# Reading the interface of a minibinder with an N-acetyltransferase

The target, an N-acetyltransferase from Eubacteriales: MLEFIRATVEDINEYMKAKIDAFSDDVKKYGFGPSGYDDFDKEKENITSYPTYKIVLDEQIIGGITCGDKGNGVFWLGGIYIDKQHQNLGIGTKTIEFIEKEFSQARIWRLHTPYKNYRNHHFYKKMGYMKIGETLPKVEKGGFYLFEYEKIISK

The starting binder, 92 residues long: MEKLSKEARERVDKASTTEEKMDALDEVAVEALMAGDREQAKAAVVELYHLFGQVSSEDEMDSLYSYISGMSDEKFDKLVRNLATGNPGNYI

In silico complex, binder last:
């Protein structure tokens, strides 16, 4: 049974095990995951400062999602982390559907995703998001190249 | 500035899309960095910024090469990591 439950700091060890595993392909390919993927303190801060949900399958944490209110009905969507063995099973779809229903006051959802995460682009387009721009990389700011997506919620 | 090796150039030129060329350059940059070939890693980064549309002329590419050559090793290594993995662009 798949459940979406507000995470607490007591979940941190199991939550981070799933998060780190979700980036195992990057570690295999490059020897490391994305910057901050294994930062327990940062994730504890996310859990306490922002709506953060653990994705629970059969009483085990298999992933998570963080979001937040930017004001004026605009919400930012954090990424969906699903451990490797549970990816590509439609869980990401159910997670987005949950979060949009849970925060039904949102009029606009916005997110950034790396330019090279082509599966993410396809996934968000399928979920009704549209690309609205790019944040081109700047060397002095760490070189992140991000695509910007937006979904306007019809009421 | 140092140019991509013949082998690296062939990998990039073999790719048919801009996204595939960017992926090849990410791999070249990381492999060069891990092998201690810092000049090749910088050459791959400059090529990436050319594909991003951030630098176009050879003068602009040389200027970027000089700029990243002035970065500490730690900052440059993080730049390569961020280009290759794309985090935290998900804002997750």
């Amino acid at each position: 049974m798949l459940e979406f439950i507000r995470a607490t700091v007591e979940d941190i060890n199991e939550y981070m095990k799933a998060k780190i595993d979700a980036f195992s392909d990057d570690v295999k390919k490059y020897g490391f995951g994305p910057s901050g993927y294994d930062d327990f303190d940062k994730e504890k801060e996310n859990i306490t400062s922002y709506p953060t949900y653990k994705i629970v399958l059969d009483e085990q944490i298999i992933g998570g999602i963080t979001c937040g209110d930017k004001g004026n009905g605009v919400f930012w969507l954090g990424g969906i982390y699903i451990d490797k063995q549970h990816q590509n099973l439609g869980i990401g779809t159910k997670t987005i559907e949950f979060i949009e229903k849970e925060f039904s006051q949102a009029r606009i959802w916005r997110l950034h995703t790396p330019y090279k995460n082509y599966r993410n682009h396809h996934f968000y387009k399928k979920m009704g998001y549209m690309k609205i721009g790019e944040t081109l990389p700047k060397v002095e700011k760490g070189g992140f190249y991000l695509f910007e997506y937006e979904k306007i919620i019809s009421k | 500035m140092e140019k991509l090796s013949k082998e690296a150039r062939e990998r990039v030129d073999k790719a048919s899309t801009t996204e595939e060329k960017m992926d090849a350059l990410d791999e070249v940059a990381v492999e060069a960095l891990m092998a201690g070939d810092r000049e090749q890693a910088k050459a791959a980064v400059v090529e990436l910024y050319h594909l991003f549309g951030q630098v176009s002329s050879e003068d602009e590419m040389d200027s970027l090469y000089s700029y990243i050559s002035g970065m500490s090793d730690e900052k440059f290594d993080k730049l390569v990591r961020n280009l290759a993995t794309g985090n935290p662009g998900n804002y997750i």

The site includes an aromatic stretch of the target around Y30 and F32, the Y115 and K116 loop, and a loop from P137 to Y145. The binder meets it mainly with helices 2, 3 and 5, followed by a C-terminal tail.

Every structure and effect described here comes from computation, not measurement. Each step mutates the incumbent, the best design so far, and is compared with it. Mutations are always in the binder, and target residues are marked as such.

## Step 1

The mutations are E to L at position 19, D to P at 26 and I to L at 92. E19 rests on target Y118, D26 forms a salt bridge with target K116, and I92 grazes target I80. Do they tend to improve or spoil binding?

Prediction: They tend to spoil it. L92 settles against target I80, N120 and F123, but L19 and P26 make only glancing contact. Proline removes the salt bridge and suits helices poorly, making it a plausible but unproven culprit.

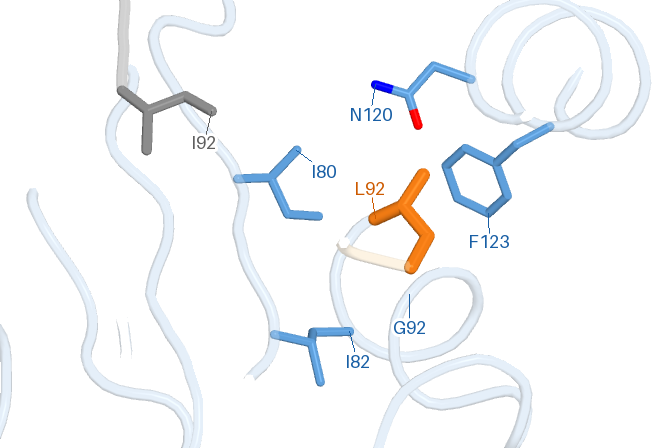
I to L at position 92 near target I80, N120 and F123, with the old side chain gray, the new one orange and target residues blue. The close-ups each come from a single predicted structure, whose polar contacts are dashed; the description keeps to bonds found in a majority of the models.

## Step 2

This step changes E to D at position 27 and T to Q at 85. E27 pairs with target K29, while T85 nestles against target Y30, F32, G33 and P34. Should we expect binding to stay intact or change?

Prediction: It changes for the worse. No reliable bound arrangement emerges. Aspartate may fall short of the lysine, or glutamine may overfill threonine's niche.

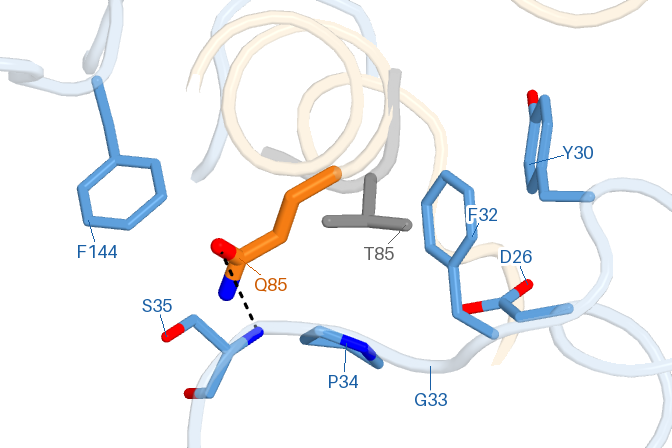
T to Q at position 85, with target Y30, F32, G33 and P34.

## Step 3

The mutation is A to F at position 84, in helix 5. A84 touches target Y30, and its backbone hydrogen-bonds to target K116. Is the variant worse at binding than the incumbent?

Prediction: No, they are comparable, and the incumbent stays. F84 also lies against target Y30, but the backbone bond disappears, as does binder E27's salt bridge. These losses may offset whatever the ring adds.

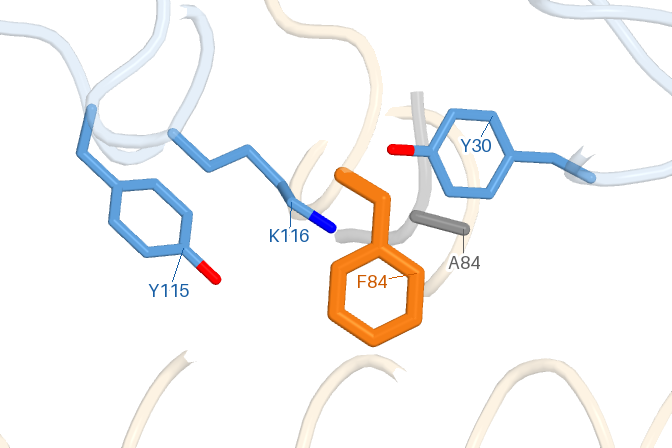
A to F at position 84, with target Y30, Y115 and K116.

## Step 4

Next is N to F at position 82. N82 hydrogen-bonds to the backbone of target G142 and leans on target F144. Does binding survive intact?

Prediction: No, it weakens. The binder can no longer be placed with confidence. A bulky ring cannot make the amide's hydrogen bond and may crowd this glycine-rich turn.

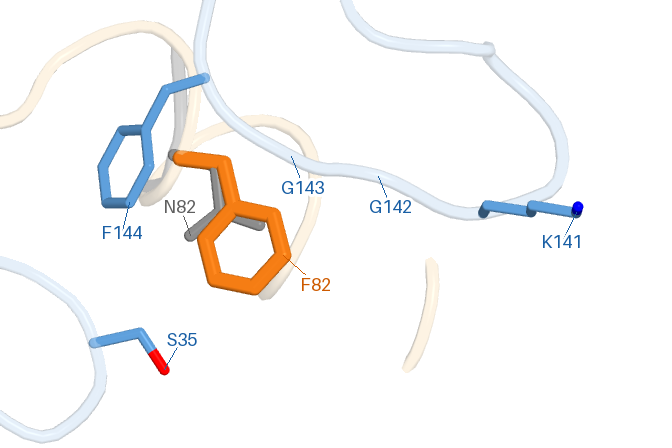
N to F at position 82, with target G142, G143 and F144.

## Step 5

The mutations are E to Y at position 19, Y to Q at 49 and Y to L at 91. E19 touches target Y118, Y49 covers target P137 and V139, and Y91 has no lasting contact. Do they help or harm binding?

Prediction: They seem to do neither, so none is kept. Y19 moves to target Y115 and Y145, Q49 hydrogen-bonds to the backbone of target P137 and V139, and L91 skims target G78 and G79. Polar bonds may compensate for the ring lost at 49.

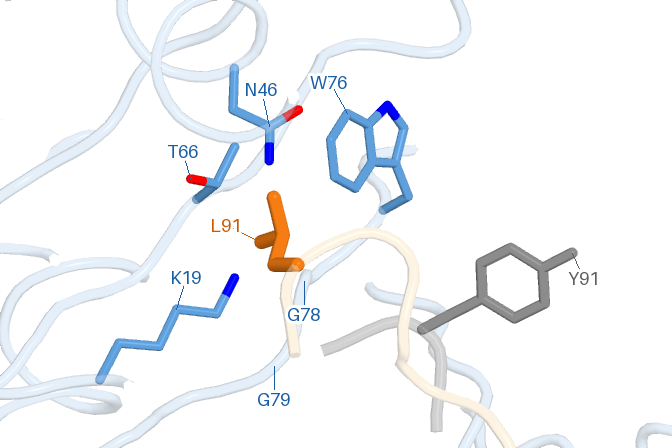
Y to L at position 91, with target W76, G78 and G79.

## Step 6

This step changes E to R at position 19 and P to G at 88. E19 lies against target Y118, and P88, in the tail, makes no regular contact. Should we expect binding to hold or change?

Prediction: It changes for the better, and this becomes the incumbent. R19 stays on target Y118, and G88 brushes target P114 and N117. Binder N87 gains hydrogen bonds to the backbone of target K116 and Y145, and binder T85 to that of target G33. Glycine may let the tail settle, and arginine suits an aromatic neighbor, but their contributions cannot be separated.

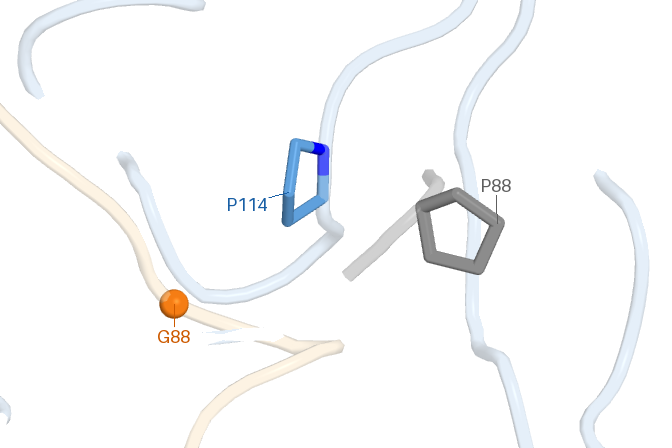
P to G at position 88, with target P114.

## Step 7

The mutation is D to E at position 26, where D26 forms a salt bridge with target K116. Does the variant bind worse than the incumbent?

Prediction: Yes, worse. E26 keeps the bridge and hydrogen-bonds to target Y115, but binder D23 loses its own bridge to target K116, and binder M34 and T85 also lose contacts. In this pose, the extra length seems to unsettle neighboring interactions.

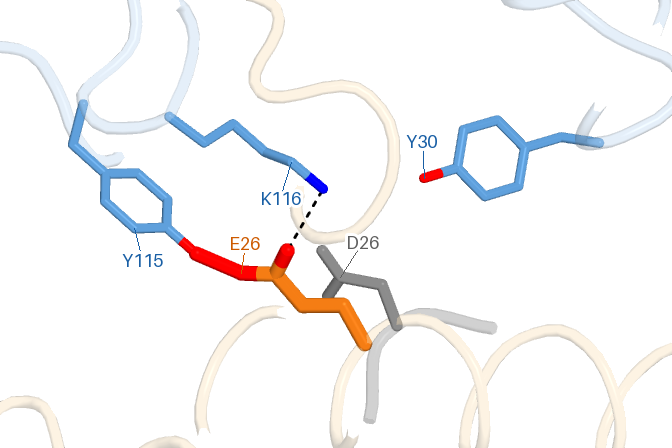
D to E at position 26, with target Y30, Y115 and K116.

## Step 8

The mutations are D to G at position 26, L to H at 79 and A to V at 84. The original residues touch target K116, V139 and Y30, respectively. Does binding come through intact?

Prediction: No, it weakens. The pose shifts, with H79 adding target G142 and G143 and V84 adding target F32, while G26 holds nothing steadily. Losing the salt bridge and putting flexible glycine in a helix probably outweigh the gains.

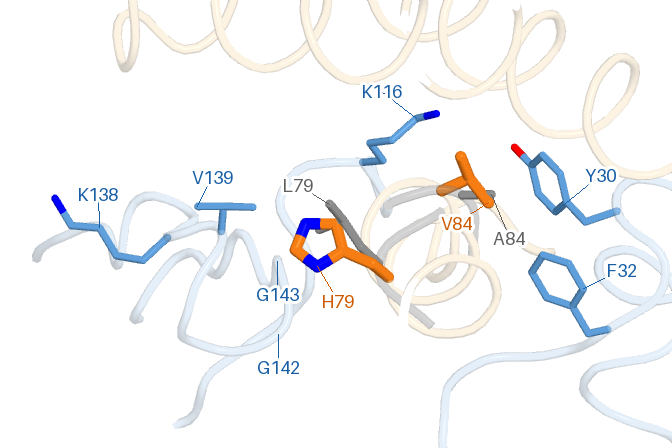
L to H at position 79 and A to V at 84, with target Y30, F32, V139 and G142.

## Step 9

This step changes R to E at position 19, M to K at 22 and D to E at 26. R19 rests on target Y118, M22 on target Y115, and D26 pairs with target K116. Does binding tend to gain or suffer?

Prediction: It tends to suffer. E26 behaves as in step 7, while E19 and K22 merely graze target Y115 and K116. Two contacts with tyrosines fade, and the new lysine may be repelled by the target's.

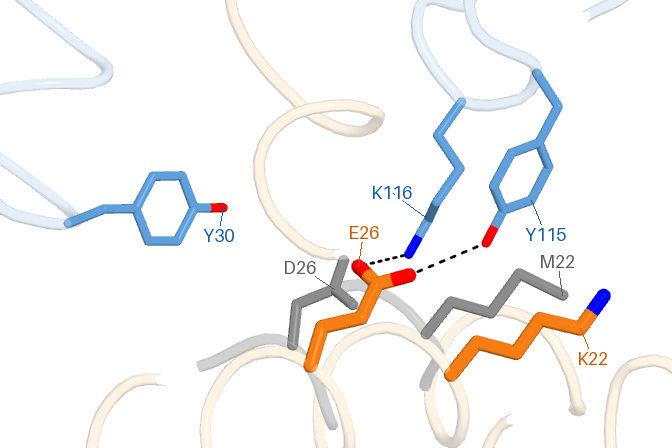
D to E at position 26 and M to K at 22, with target Y30, Y115 and K116.

## Step 10

The mutations are T to L at position 85, N to F at 87 and G to F at 88. T85 hydrogen-bonds to target G33, N87 bonds to target K116 and Y145, and G88 skims target P114 and N117. Should we expect binding to stay as it is?

Prediction: No, it changes for the worse. The pose shifts: L85 occupies the same niche without the hydrogen bond, F87 moves to target F144, and F88 reaches target K19, Y37 and S35. The added bulk apparently cannot replace the bonds gained in step 6.

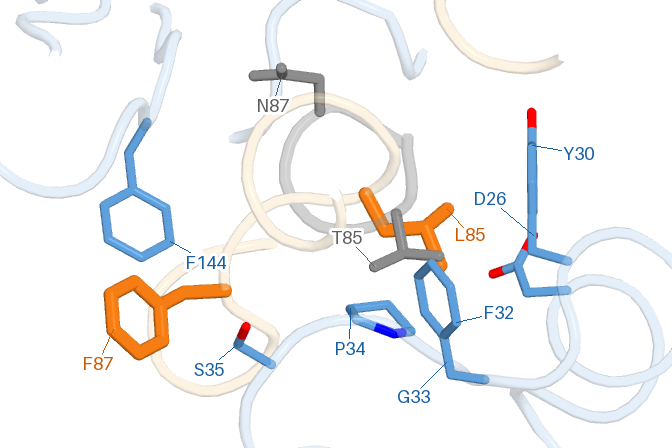
T to L at position 85 and N to F at 87, with target Y30, F32, G33 and F144.

## Step 11

The mutation is Y to F at position 65, in helix 4. Y65 has no persistent contact with the target. Is the variant a poorer binder than the incumbent?

Prediction: Yes, poorer. F65 also stays off the target, yet binder L79, T85 and N87 each lose an interaction. The contacts do not explain why; an effect on the binder's own fold is possible.

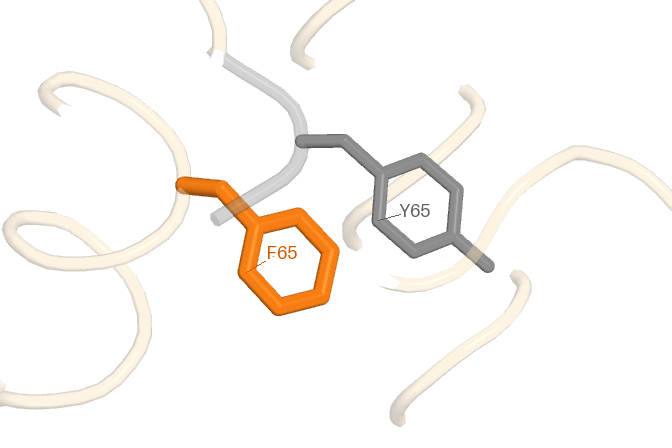
Y to F at position 65, with no target residue close enough to draw.

## Step 12

This step combines D to E at position 26 with A to F at 84. D26 pairs with target K116, and A84 touches target Y30. Does binding survive the pair?

Prediction: It weakens. E26 retains the salt bridge, but the pose shifts and F84 spreads across target D26, Y30 and F32 to P34. Binder M71 and L79 lose target V139, suggesting that fitting the ring here pulls away another part of the interface.

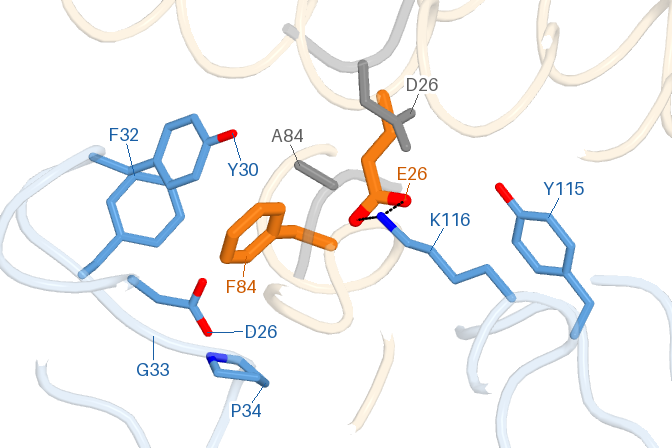
A to F at position 84 and D to E at 26, with target Y30, F32 and K116.

## Step 13

The mutations are Q to A at position 54, K to E at 75 and A to F at 84. Q54 hydrogen-bonds to the backbone of target P137, K75 has no stable contact, and A84 touches target Y30. Do they improve or spoil binding?

Prediction: They tend to improve it, giving a new incumbent. In a shifted pose, A54 rests on target P137, E75 remains free, and F84 contacts both target Y30 and K116. Binder F52 gains target Y115, while binder E27 loses its salt bridge. Better nonpolar packing may be responsible, though this step singles out no mutation.

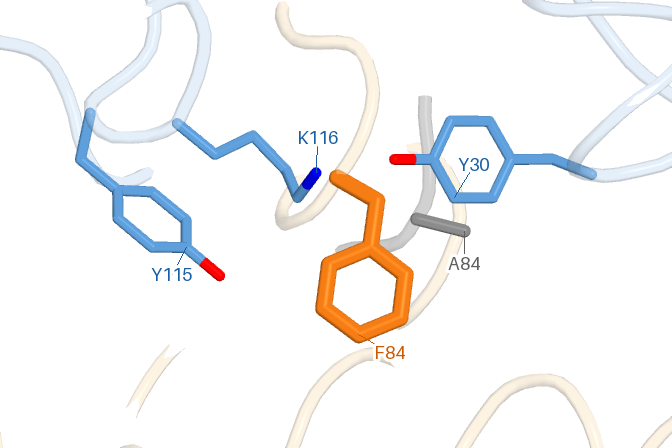
A to F at position 84, with target Y30, Y115 and K116.

## Step 14

This step changes M to N at position 34, R to F at 81 and N to L at 90. M34 grazes target Y30 and G31. R81 lies along target F32 and S35 and bonds to target G33's backbone. N90 touches target I80 and hydrogen-bonds to target N120 and Y124. Should we expect binding to change?

Prediction: Yes, for the worse. N34 loses touch, L90 keeps only target I80, and F81 takes over the niche around target F32 and G33, two contacts that binder T85 loses. That displacement and the missing hydrogen bonds are likely costs.

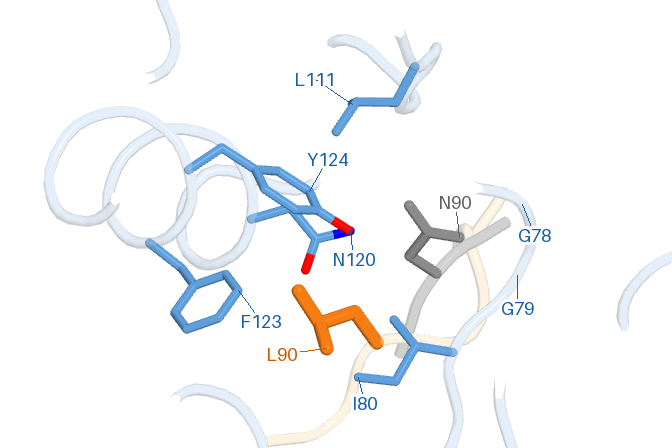
N to L at position 90, with target I80, N120 and Y124.

## Step 15

The mutation is F to A at position 84, where F84 contacts target Y30 and K116. Is the variant worse at binding than the incumbent?

Prediction: Yes, worse. A84 reaches only target Y30, and binder D26, L83 and N90 each lose a packing contact. This reversal isolates the ring's contribution. Since it makes no clear difference in step 3, its value appears to depend on the surrounding sequence and pose.

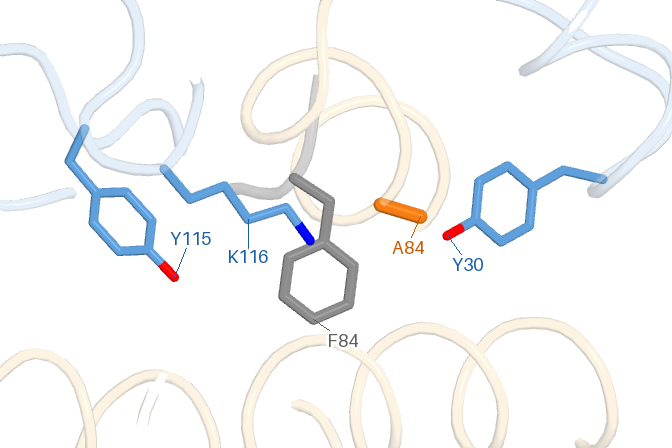
F to A at position 84, with target Y30, Y115 and K116.

## Step 16

The mutations are R to Q at position 81 and N to Q at 90. R81 hydrogen-bonds to target G33, and N90 to target N120 and Y124. Does binding survive intact?

Prediction: Yes, intact, and the incumbent stays. Both glutamines preserve their predecessors' contacts, and Q90 adds a bond to the backbone of target G78. Together with step 14, this suggests that hydrogen bonding matters more here than arginine's charge.

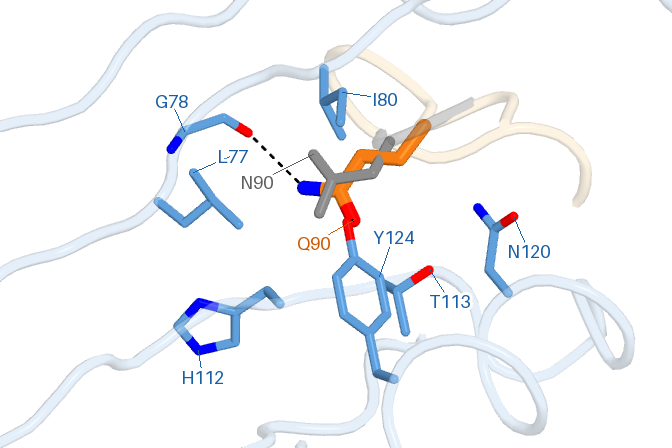
N to Q at position 90, with target G78, I80, N120 and Y124.

## Step 17

Next is N to D at position 82. N82 hydrogen-bonds to target G142's backbone and touches target F144. Does this help or harm binding?

Prediction: It harms it greatly. D82 keeps target F144 but bonds to target S35 instead, and binder A54, L83 and F84 lose contacts. Aspartate has asparagine's size, yet like phenylalanine in step 4, its side chain cannot donate a hydrogen bond. The target's backbone probably needs that donor.

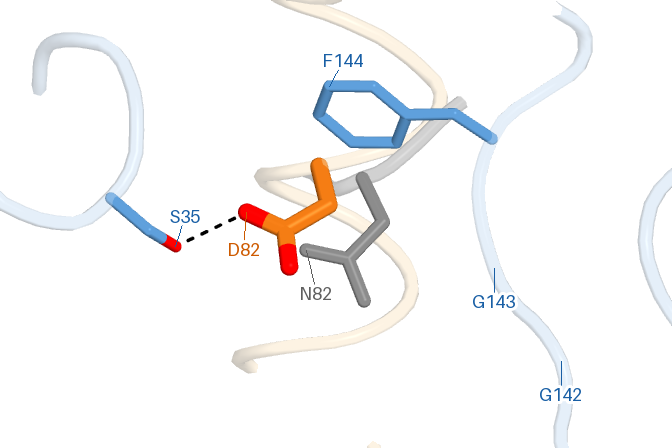
N to D at position 82, with target S35, G142 and F144.

## Step 18

The mutation is D to E at position 26. D26 lies against target K116 and forms a salt bridge with it. Should we expect binding to stay intact or change?

Prediction: It changes for the better, and the mutation is kept. E26 bridges both target K29 and K116 and hydrogen-bonds to target Y30. Unlike in step 7, the pose from step 13 apparently lets the longer acid reach the lysine that binder E27 has released.

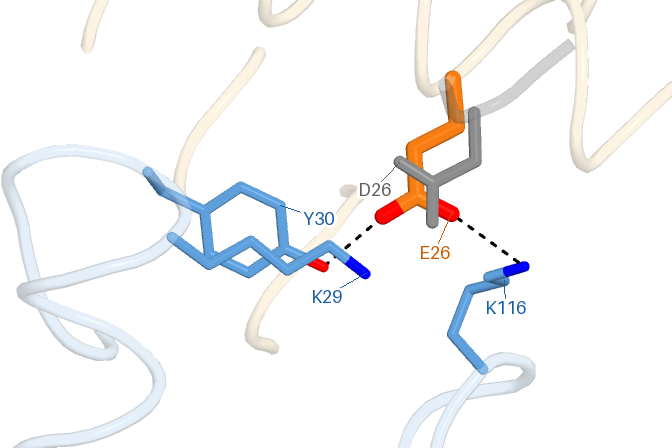
D to E at position 26, with target K29, Y30 and K116.

## What this target wants from a binder

The best design overall comes from step 18: MEKLSKEARERVDKASTTREKMDALEEVAVEALMAGDREQAKAAVVELYHLFGAVSSEDEMDSLYSYISGMSDEEFDKLVRNLFTGNGGNYI

It carries R19, E26, A54, E75, F84 and G88. Its interface is modelled with confidence, and it is predicted to bind far better than the start.

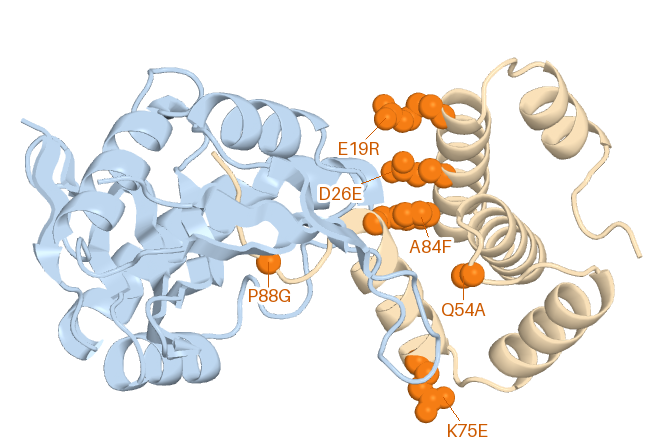
The final complex, with the target pale blue, the binder pale orange and side chains that differ from the start as orange spheres.

The predictions favor asparagine at binder position 82, bonded to the backbone of target G142, and an acid at 26 facing target K116. Glutamate at 26 and phenylalanine at 84, against target Y30, pay off only in the later pose, so their value depends on context.

The other contacts are untested or tested only in combination. The favored design surrounds target P137 and V139 with binder Y49, F52, A54, Y67, M71 and L79, rests binder R19 on target Y118, and tucks the small, polar T85 against target Y30 and F32 to P34. It has polar side chains at 81 and 90, and a flexible glycine at 88 in a tail that reaches target I80, N120 and F123.

The predictions argue against an aromatic or acidic residue at 82 and against removing the hydroxyl at 65. More tentatively, they discourage proline or glycine at 26, larger residues at 85, 87 and 88, and hydrophobic replacements for the hydrogen-bonding residues at 81 and 90.